Designing a minibinder against a bacterial PTS sugar transporter subunit IIA

Target, PTS sugar transporter subunit IIA: MRLNEYLRADLVLTGLDAGDRNGVIDALAEHLTGSGVVADARGAARALLKREQAFTTAMGHGMALPHATLPGLERAVLMVALAARPIQFGPDETDPVRIFFVLLSPPGREGEHIKLLARICRLVRHPGFVDELSAAGDGVEVVRVIRRVDEQHV

Starting binder, 81 residues: NEEELENYSEEEIKKWEIIFQVALIVLRRYSKDSKEYKEVFDFIIDLIESSDSPRQLVEALEKENRPGYEFLKELLKEAKQ

Computed backbone of the complex, before any changes:
Amino acid sequence: MRLNEYLRADLVLTGLDAGDRNGVIDALAEHLTGSGVVADARGAARALLKREQAFTTAMGHGMALPHATLPGLERAVLMVALAARPIQFGPDETDPVRIFFVLLSPPGREGEHIKLLARICRLVRHPGFVDELSAAGDGVEVVRVIRRVDEQHV
Amino acid sequence: NEEELENYSEEEIKKWEIIFQVALIVLRRYSKDSKEYKEVFDFIIDLIESSDSPRQLVEALEKENRPGYEFLKELLKEAKQ
């Protein structure tokens, strides 16, 4: 499974500034709505928060993978957010999050959904990936970094 | 199959989420520099990417007996809580 067809520069939010988990989730949902891929910001935020409350997606190394099923989508939506400052997103105060990979999928696409999540987790382990993402200055550069690393993993 | 909806039961979907939770637990503990944790994470991720069903995935994990993989079964129990 490759990420290339899901990557869009307008689905990258740089300079995310929020005080806590709920603020992050609200900002993510607002960006998705402002980009036109999600119709209902409240619905998206509720879905992401409900999933995050069940089991944190903070994965260590400054990263988290908020995800949910959201009715009304025609296909999976991948968003990337870079925080201006590290944010306490998960329960571990020693592992603040700077990079968010956000995945929303329509109901009935659960196999695709989990395989996309697994692909993202694989990229996280690629040497230099987290550092290169942290240094990216805009959405075009973020997409370029992700696409390059994704093409290297078969 | 991207044009067709998948038909998994709620119980089967939950199994995928549990296995993914195990992967997240392993990834969070990766900073401990254990070679065995790295190998288990890669195994789980490979299995998710290649699996055609949640049942095949759970069966493969439960049958794993390689030395150093014993903690995987404990993580599966923990993730179910």
């Amino acid at each position: 499974m490759r990420l290339n067809e899901y990557l869009r520069a307008d689905l990258v939010l740089t300079g995310l500034d929020a005080g806590d988990r709920n603020g992050v989730i609200d900002a993510l949902a607002e960006h998705l709505t402002g980009s036109g891929v999600v119709a209902d910001a409240r619905g998206a935020a509720r879905a992401l928060l409900k999933r995050e409350q069940a089991f944190t997606t903070a994965m260590g190394h400054g990263m988290a993978l908020p995800h949910a099923t959201l009715p009304g989508l025609e296909r999976a939506v991948l968003m990337v957010a870079l925080a201006a400052r590290p944010i306490q997103f998960g329960p571990d105060e020693t592992d603040p999050v700077r990079i968010f990979f956000v995945l929303l999928s329509p109901p009935g696409r659960e196999g695709e959904h989990i395989k996309l999540l697994a692909r993202i987790c694989r990229l996280v382990r690629h040497p230099g990936f987290v550092d290169e993402l942290s240094a990216a200055g805009d959405g075009v550069e973020v997409v370029r970094v992700i696409r390059r690393v994704d093409e290297q993993h078969v | 199959n991207e044009e067709e909806l998948e038909n998994y039961s709620e119980e089967e979907i939950k199994k995928w989420e549990i296995i993914f939770q195990v992967a997240l637990i392993v990834l969070r503990r990766y900073s401990k520099d254990s070679k065995e944790y790295k190998e288990v994470f890669d195994f789980i991720i490979d299995l998710i990417e290649s699996s055609d069903s949640p049942r095949q995935l759970v069966e493969a994990l439960e049958k794993e007996n390689r030395p150093g993989y014993e903690f995987l079964k404990e993580l599966l129990k923990e993730a179910k809580q």

The site combines a target helix with a neighbouring loop. The helix offers nonpolar Ile114, Leu117, Ala118 and Cys121, bordered by acidic Glu110 and basic Lys115, Arg122 and Arg125. The loop presents Phe55, Ala58 and Met59. The binder's first helix spans both elements, while its second lies along the target helix and faces the basic residues. All structures here are computed, and each effect on binding is a prediction drawn from a model's assessment of the interface, not a measurement.

1. E3F/L27M alters binder Glu3, which grazes target Arg109, and Leu27, which rests against target Met59 and Arg125. The pair is predicted to be beneficial and is carried forward. Phe3 meets target Met1, Gly111 and Glu112, while Met27 lies against target Met59 and Cys121. Added aromatic surface or a flexible fit between sulfur-containing side chains could explain the gain, but the changes are not separated.

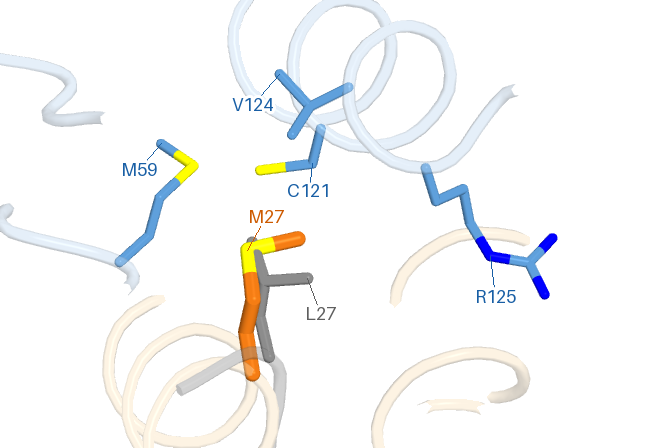
L27M, with the old side chain in gray, the new one in orange, and target Met59, Cys121, Val124 and Arg125 in blue. In every panel, a dashed line is a polar contact in that particular model; only those that persist from model to model count as bonds in the text.

2. Q21N shortens binder Gln21, which contacts target Phe55. The predicted effect is neutral, and the change is not kept. Asn21 retains that contact and hydrogen-bonds to target Arg51. Binder Glu49 meanwhile loses a backbone hydrogen bond to target Lys115, perhaps offsetting any gain.

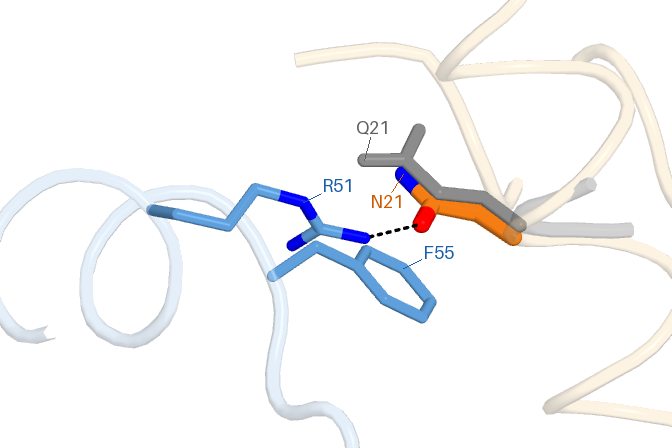
Q21N beside target Arg51 and Phe55.

3. K32Y replaces a binder loop lysine that only brushes target Arg125. Affinity is expected to stay about the same, so the lysine remains. Tyr32 lies against target His61 and Arg125, suggesting that extra packing at this edge is worth little.

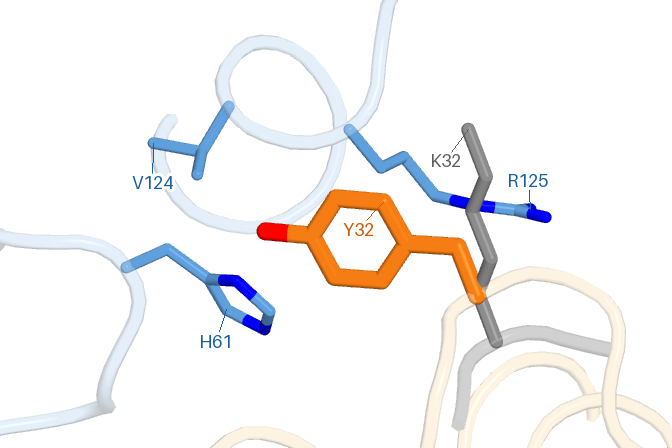
K32Y near target His61, Val124 and Arg125.

4. L5N/E17F changes binder Leu5, which touches target Gly108, and Glu17, which forms a salt bridge with target Arg51 and a hydrogen bond with His67. The design is predicted to be neutral and is set aside. Asn5 scarcely reaches the target, Phe17 meets target His113 and Ile114, and binder Phe20 exchanges target Leu65 and His67 for Ile114. New nonpolar contact may roughly repay the lost polar bonds.

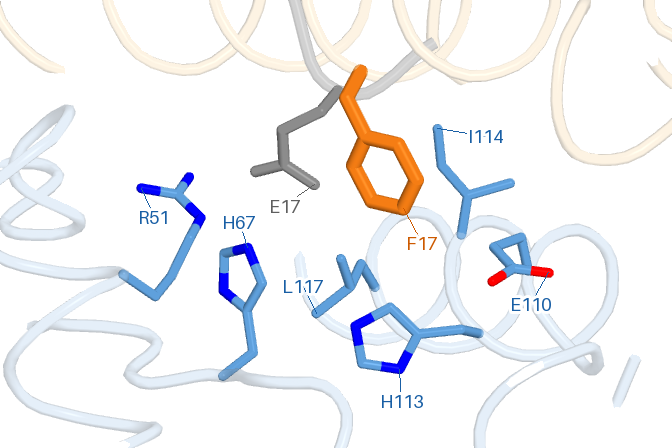
E17F among target Arg51, His67, His113 and Ile114.

5. Q21N/F41H again shortens the glutamine beside target Phe55 and also replaces binder Phe41, which contacts target Cys121. The combination is expected to enhance affinity and becomes the best design so far. Asn21 again bonds to target Arg51. His41 hardly reaches Cys121, which binder Ile45 now touches. Since Q21N alone is predicted to be neutral, F41H probably matters, either by itself or together with Asn21.

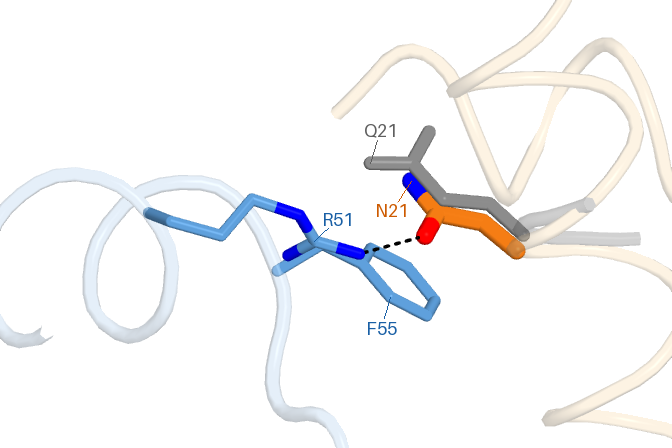
Q21N with target Arg51 and Phe55.

6. F20Y/D42W changes binder Phe20, seated among target Leu65, His67, Leu117 and Cys121, and Asp42, salt-bridged to target Arg125. The pair is predicted to be strongly deleterious and is dropped. Tyr20 leaves Leu65 and His67 for target Ile114, while Trp42 touches Arg125 without pairing its charge. Either a poorly accommodated hydroxyl or the missing salt bridge could be responsible.

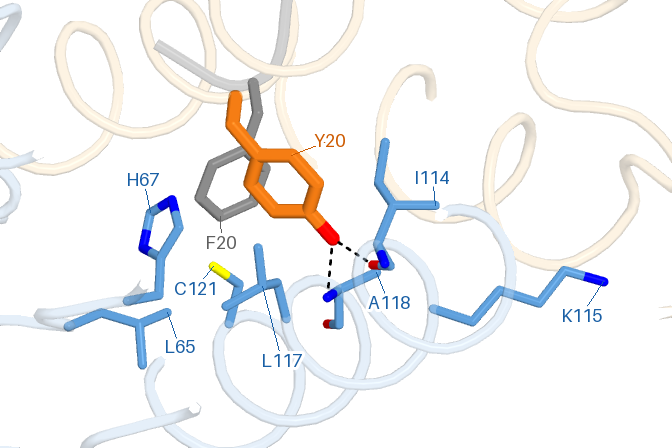
F20Y among target Leu65, His67, Ile114, Leu117 and Cys121.

7. Y37Q replaces binder Tyr37, in marginal contact with target Arg125. It is expected to reduce affinity, and tyrosine stays. Gln37 has no persistent target contact, binder Met27 shifts from target Cys121 to Arg125, and binder Ile48 loses target Lys115. The ring may support neighbouring side chains, since its own contact explains little.

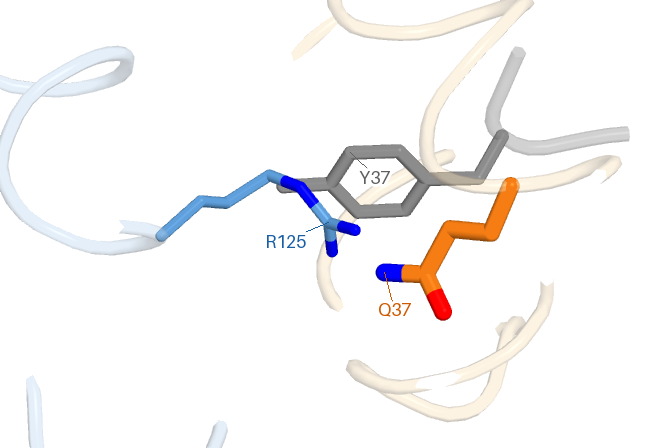
Y37Q near target Arg125.

8. W16Y places a smaller aromatic ring where binder Trp16 meets target Glu110 and Ile114. This change is predicted to be beneficial and joins the best design so far. Tyr16 keeps the same partners, while binder Glu6 gains contact with target Arg109 and hydrogen bonds to the backbone of Gly108 and Glu110. The smaller ring may let the binder's N-terminal loop settle against the target.

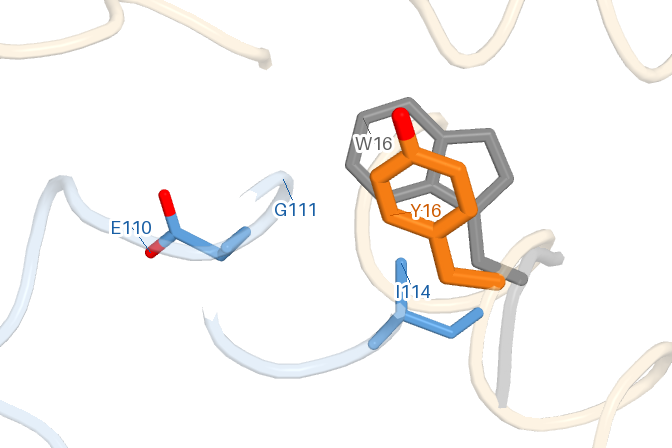
W16Y beside target Glu110, Gly111 and Ile114.

9. D46N removes the charge from binder Asp46, a salt-bridge partner of target Arg122. Predicted affinity falls, so aspartate is retained. Asn46 still hydrogen-bonds to Arg122, but binder Ile45 loses contact with that arginine. Because the amide and acid are similar in size, the charge itself probably matters.

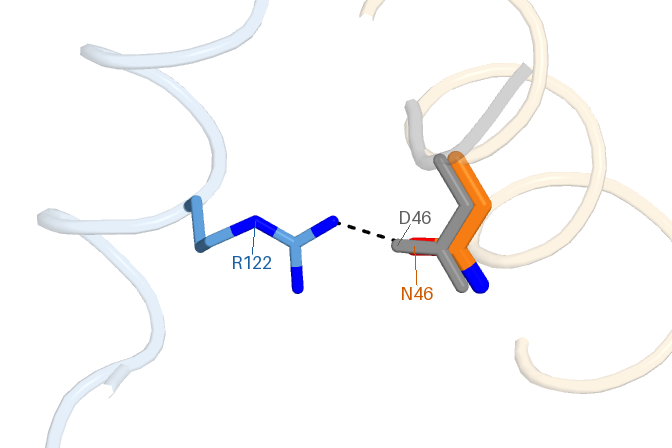
D46N facing target Arg122.

10. E6K/F20M reverses the charge of binder Glu6, which bonds to the target backbone at Gly108, Glu110 and Gly111, and removes the Phe20 ring from its pocket by target Leu65 and His67. The design is predicted to be deleterious and is discarded. Lys6 keeps only the backbone bond to Gly108, and Met20 touches only target Leu117. Relieving possible repulsion from Glu110 apparently does not repay these losses, though neither change is isolated.

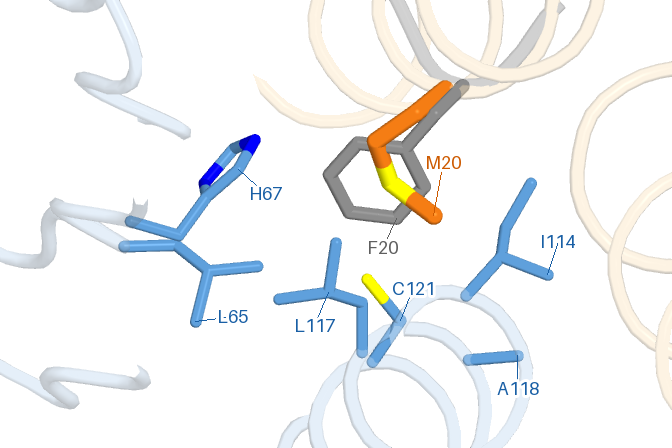
F20M among target Leu65, His67, Leu117 and Cys121.

11. F20I/N21E changes the same pocket-filling phenylalanine along with binder Asn21, which contacts target Arg51 and Phe55. The pair is expected to reduce affinity greatly and is not kept. Glu21 forms a salt bridge with Arg51, but Ile20 reaches only target Ile114 and Leu117. A short, branched side chain plausibly leaves the pocket underfilled, although the new charge may also carry a cost.

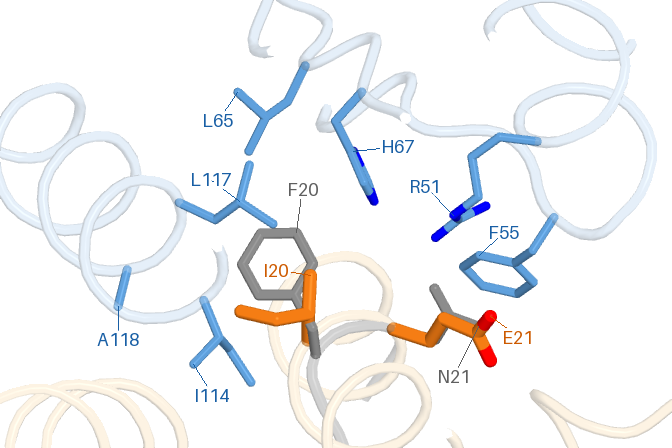
F20I/N21E with target Arg51, Phe55, Leu65, His67, Ile114 and Leu117.

12. R28T shortens binder Arg28, which lies along target Ala58 and Met59 and hydrogen-bonds to the Ala58 backbone. It is predicted to be strongly deleterious, and arginine stays. The modelled complex is too uncertain for new contacts to be read. Threonine presumably lacks the reach to hold this target loop.

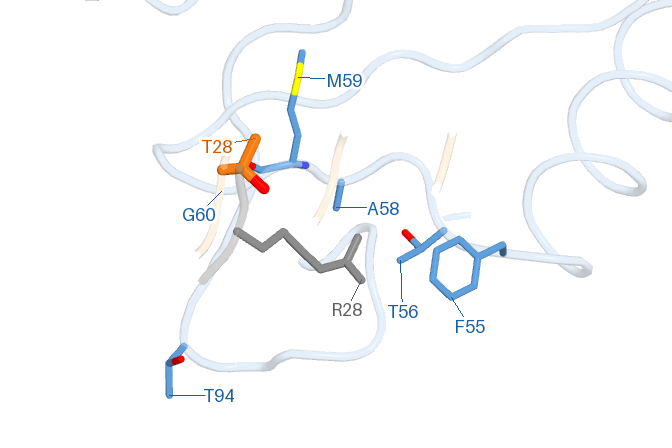
R28T near target Phe55, Ala58, Met59 and Thr94.

13. M27W/I48M alters binder Met27, against target Met59 and Cys121, and Ile48, against target Ile114, Lys115 and Ala118. Reduced affinity is expected, and neither change is adopted. Trp27 adds target Val124 and Arg125, while Met48 trades Lys115 for target Leu117. Binder Glu6 loses part of its hold, so the added bulk may displace the binder.

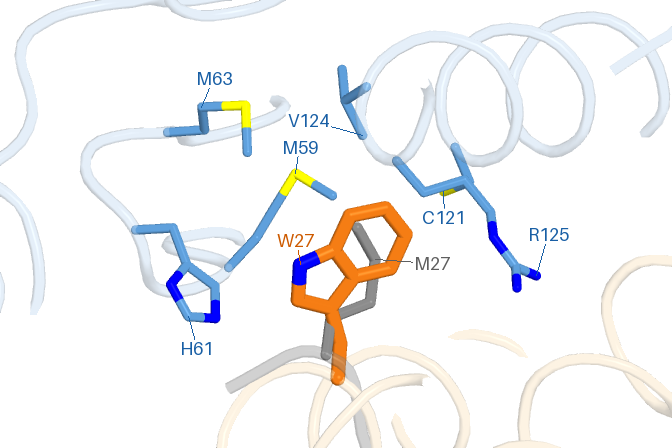
M27W among target Met59, Cys121, Val124 and Arg125.

14. R28I/A79V replaces the binder arginine on target Ala58 and Met59, together with binder Ala79, which skims target Phe55. A large loss of affinity is predicted, and the design is dropped. Again the binder cannot be placed reliably. The resemblance to R28T points to the missing arginine, without excluding a cost from Val79.

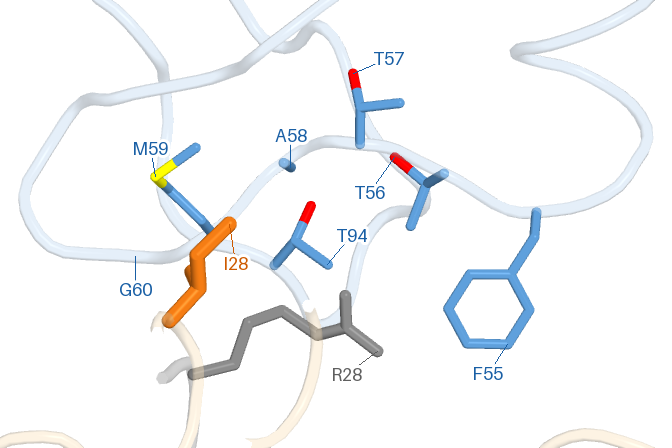
R28I laid onto the earlier design's pose, near target Phe55, Ala58, Met59 and Thr94.

15. I19T/I25L changes binder Ile19, which has no lasting target contact, and Ile25, which rests on target Phe55. The pair is predicted to be deleterious and is left behind. Thr19 likewise finds no steady partner and Leu25 still meets Phe55, but binder Ile45 loses target Arg122 and binder Lys32 loses its backbone bond to target Arg125. These contacts do not identify the responsible change.

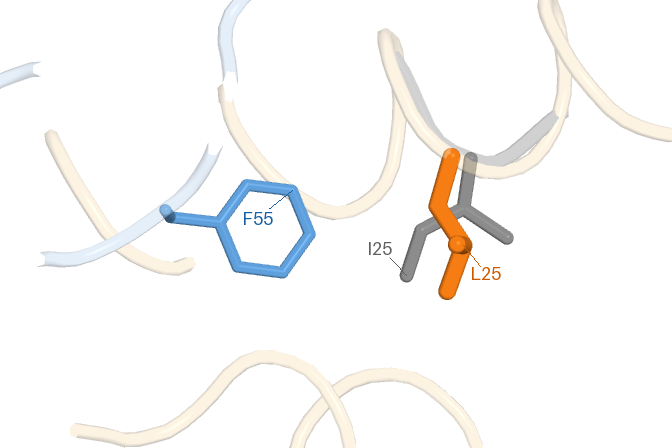
I25L beside target Phe55.

16. I25L alone changes the branching of the binder side chain on target Phe55. It is expected to reduce affinity, even without I19T, and isoleucine stays. Leu25 retains the contact, but binder Arg28 gains target Thr94 and loses its packing against Ala58. Isoleucine's shape may help position this part of the helix.

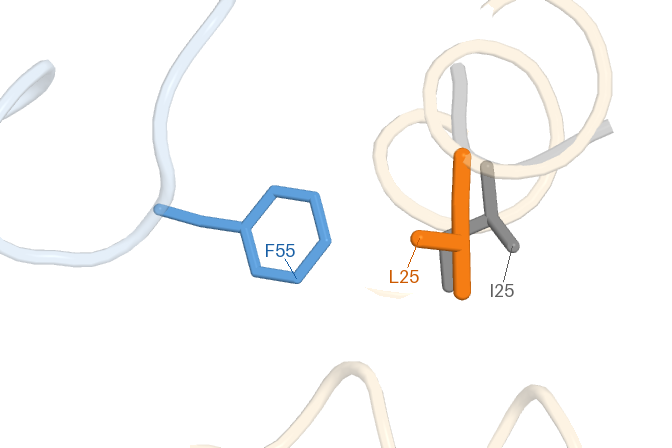
I25L and the ring of target Phe55.

17. Y16H replaces binder Tyr16, which contacts target Glu110 and Ile114. The predicted effect is deleterious, so tyrosine remains. His16 touches only Ile114, and binder Glu6 loses the contacts it gains in design 8. Histidine may be too small or too polar for a position where tryptophan seems too bulky.

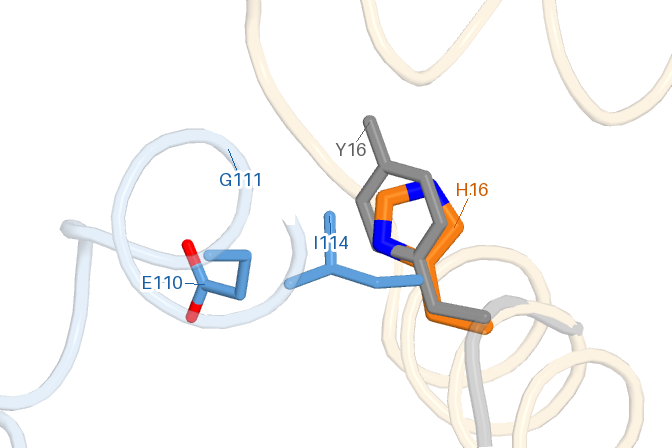
Y16H beside target Glu110, Gly111 and Ile114.

18. L5V/F20M alters binder Leu5, on target Gly108 and Arg109, and Phe20, on target Leu65, His67, Leu117 and Cys121. The pair is predicted to be neutral, leaving the best design so far in place. Val5 has no stable contact, Met20 keeps only Leu117, and binder Glu6 loses some contacts, so the tolerance is unexplained. Methionine can apparently serve at position 20, which casts suspicion on E6K in design 10.

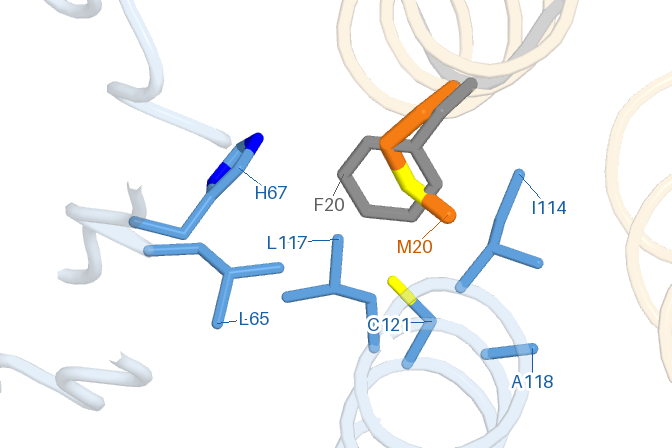
F20M with target Leu65, His67, Leu117 and Cys121.

19. E6L/K38W changes binder Glu6, bonded to the target backbone at Gly108, Glu110 and Gly111, and Lys38, which just reaches target Arg125. The design is expected to reduce affinity sharply and is discarded. Leu6 merely grazes Gly108. Trp38 lies against Arg125, while binder Lys32, Tyr37 and Asp42 lose contacts with it. Lost hydrogen bonds and crowding around the arginine are both plausible causes.

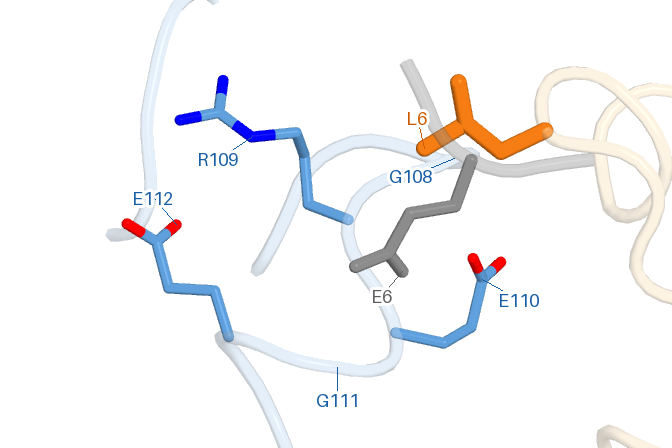
E6L near target Gly108, Arg109, Glu110 and Gly111.

The best overall is design 8, which carries E3F/W16Y/Q21N/L27M/F41H. Its interface is modelled with confidence, and it is predicted to bind far better than the starting design.

Final binder: NEFELENYSEEEIKKYEIIFNVALIVMRRYSKDSKEYKEVHDFIIDLIESSDSPRQLVEALEKENRPGYEFLKELLKEAKQ

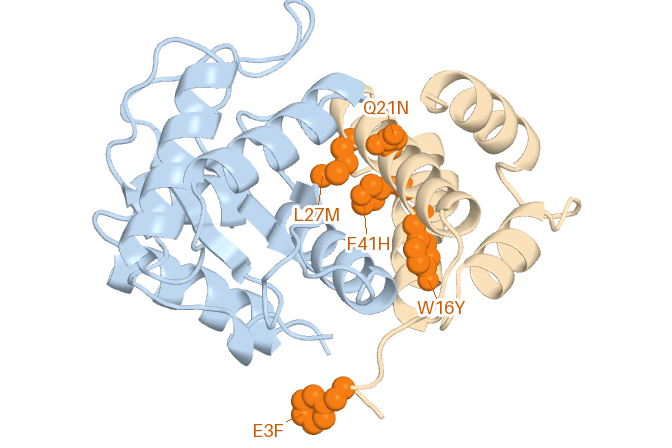
The final complex, with the target in pale blue, the binder in pale orange and side chains that differ from the start as orange spheres.

Against this target, the predictions favor a closely fitted nonpolar centre with polar anchors around it. On the binder's first helix, they prefer tyrosine at 16 against target Glu110 and Ile114, isoleucine at 25 on target Phe55, and arginine at 28 reaching the target Ala58 backbone. Phenylalanine at 20 fills the pocket by target Leu65 and His67, although methionine is tolerated in one pairing. Binder Phe3, Asn21, Met27 and His41 are favored only as parts of paired changes.

On the second helix, binder Ile45 and Ile48 cover the target helix, while Asp42, Asp46 and Glu49 pair with target Arg125 or Arg122. The case for a negative charge is clearest at 46. The predictions also favor keeping binder Tyr37 and, less directly, Glu6 with its bonds to the target backbone. They disfavor short, branched residues at 28 and, on the evidence of paired changes, tyrosine or isoleucine at 20 and tryptophans near target Arg125, where added bulk brings no predicted gain.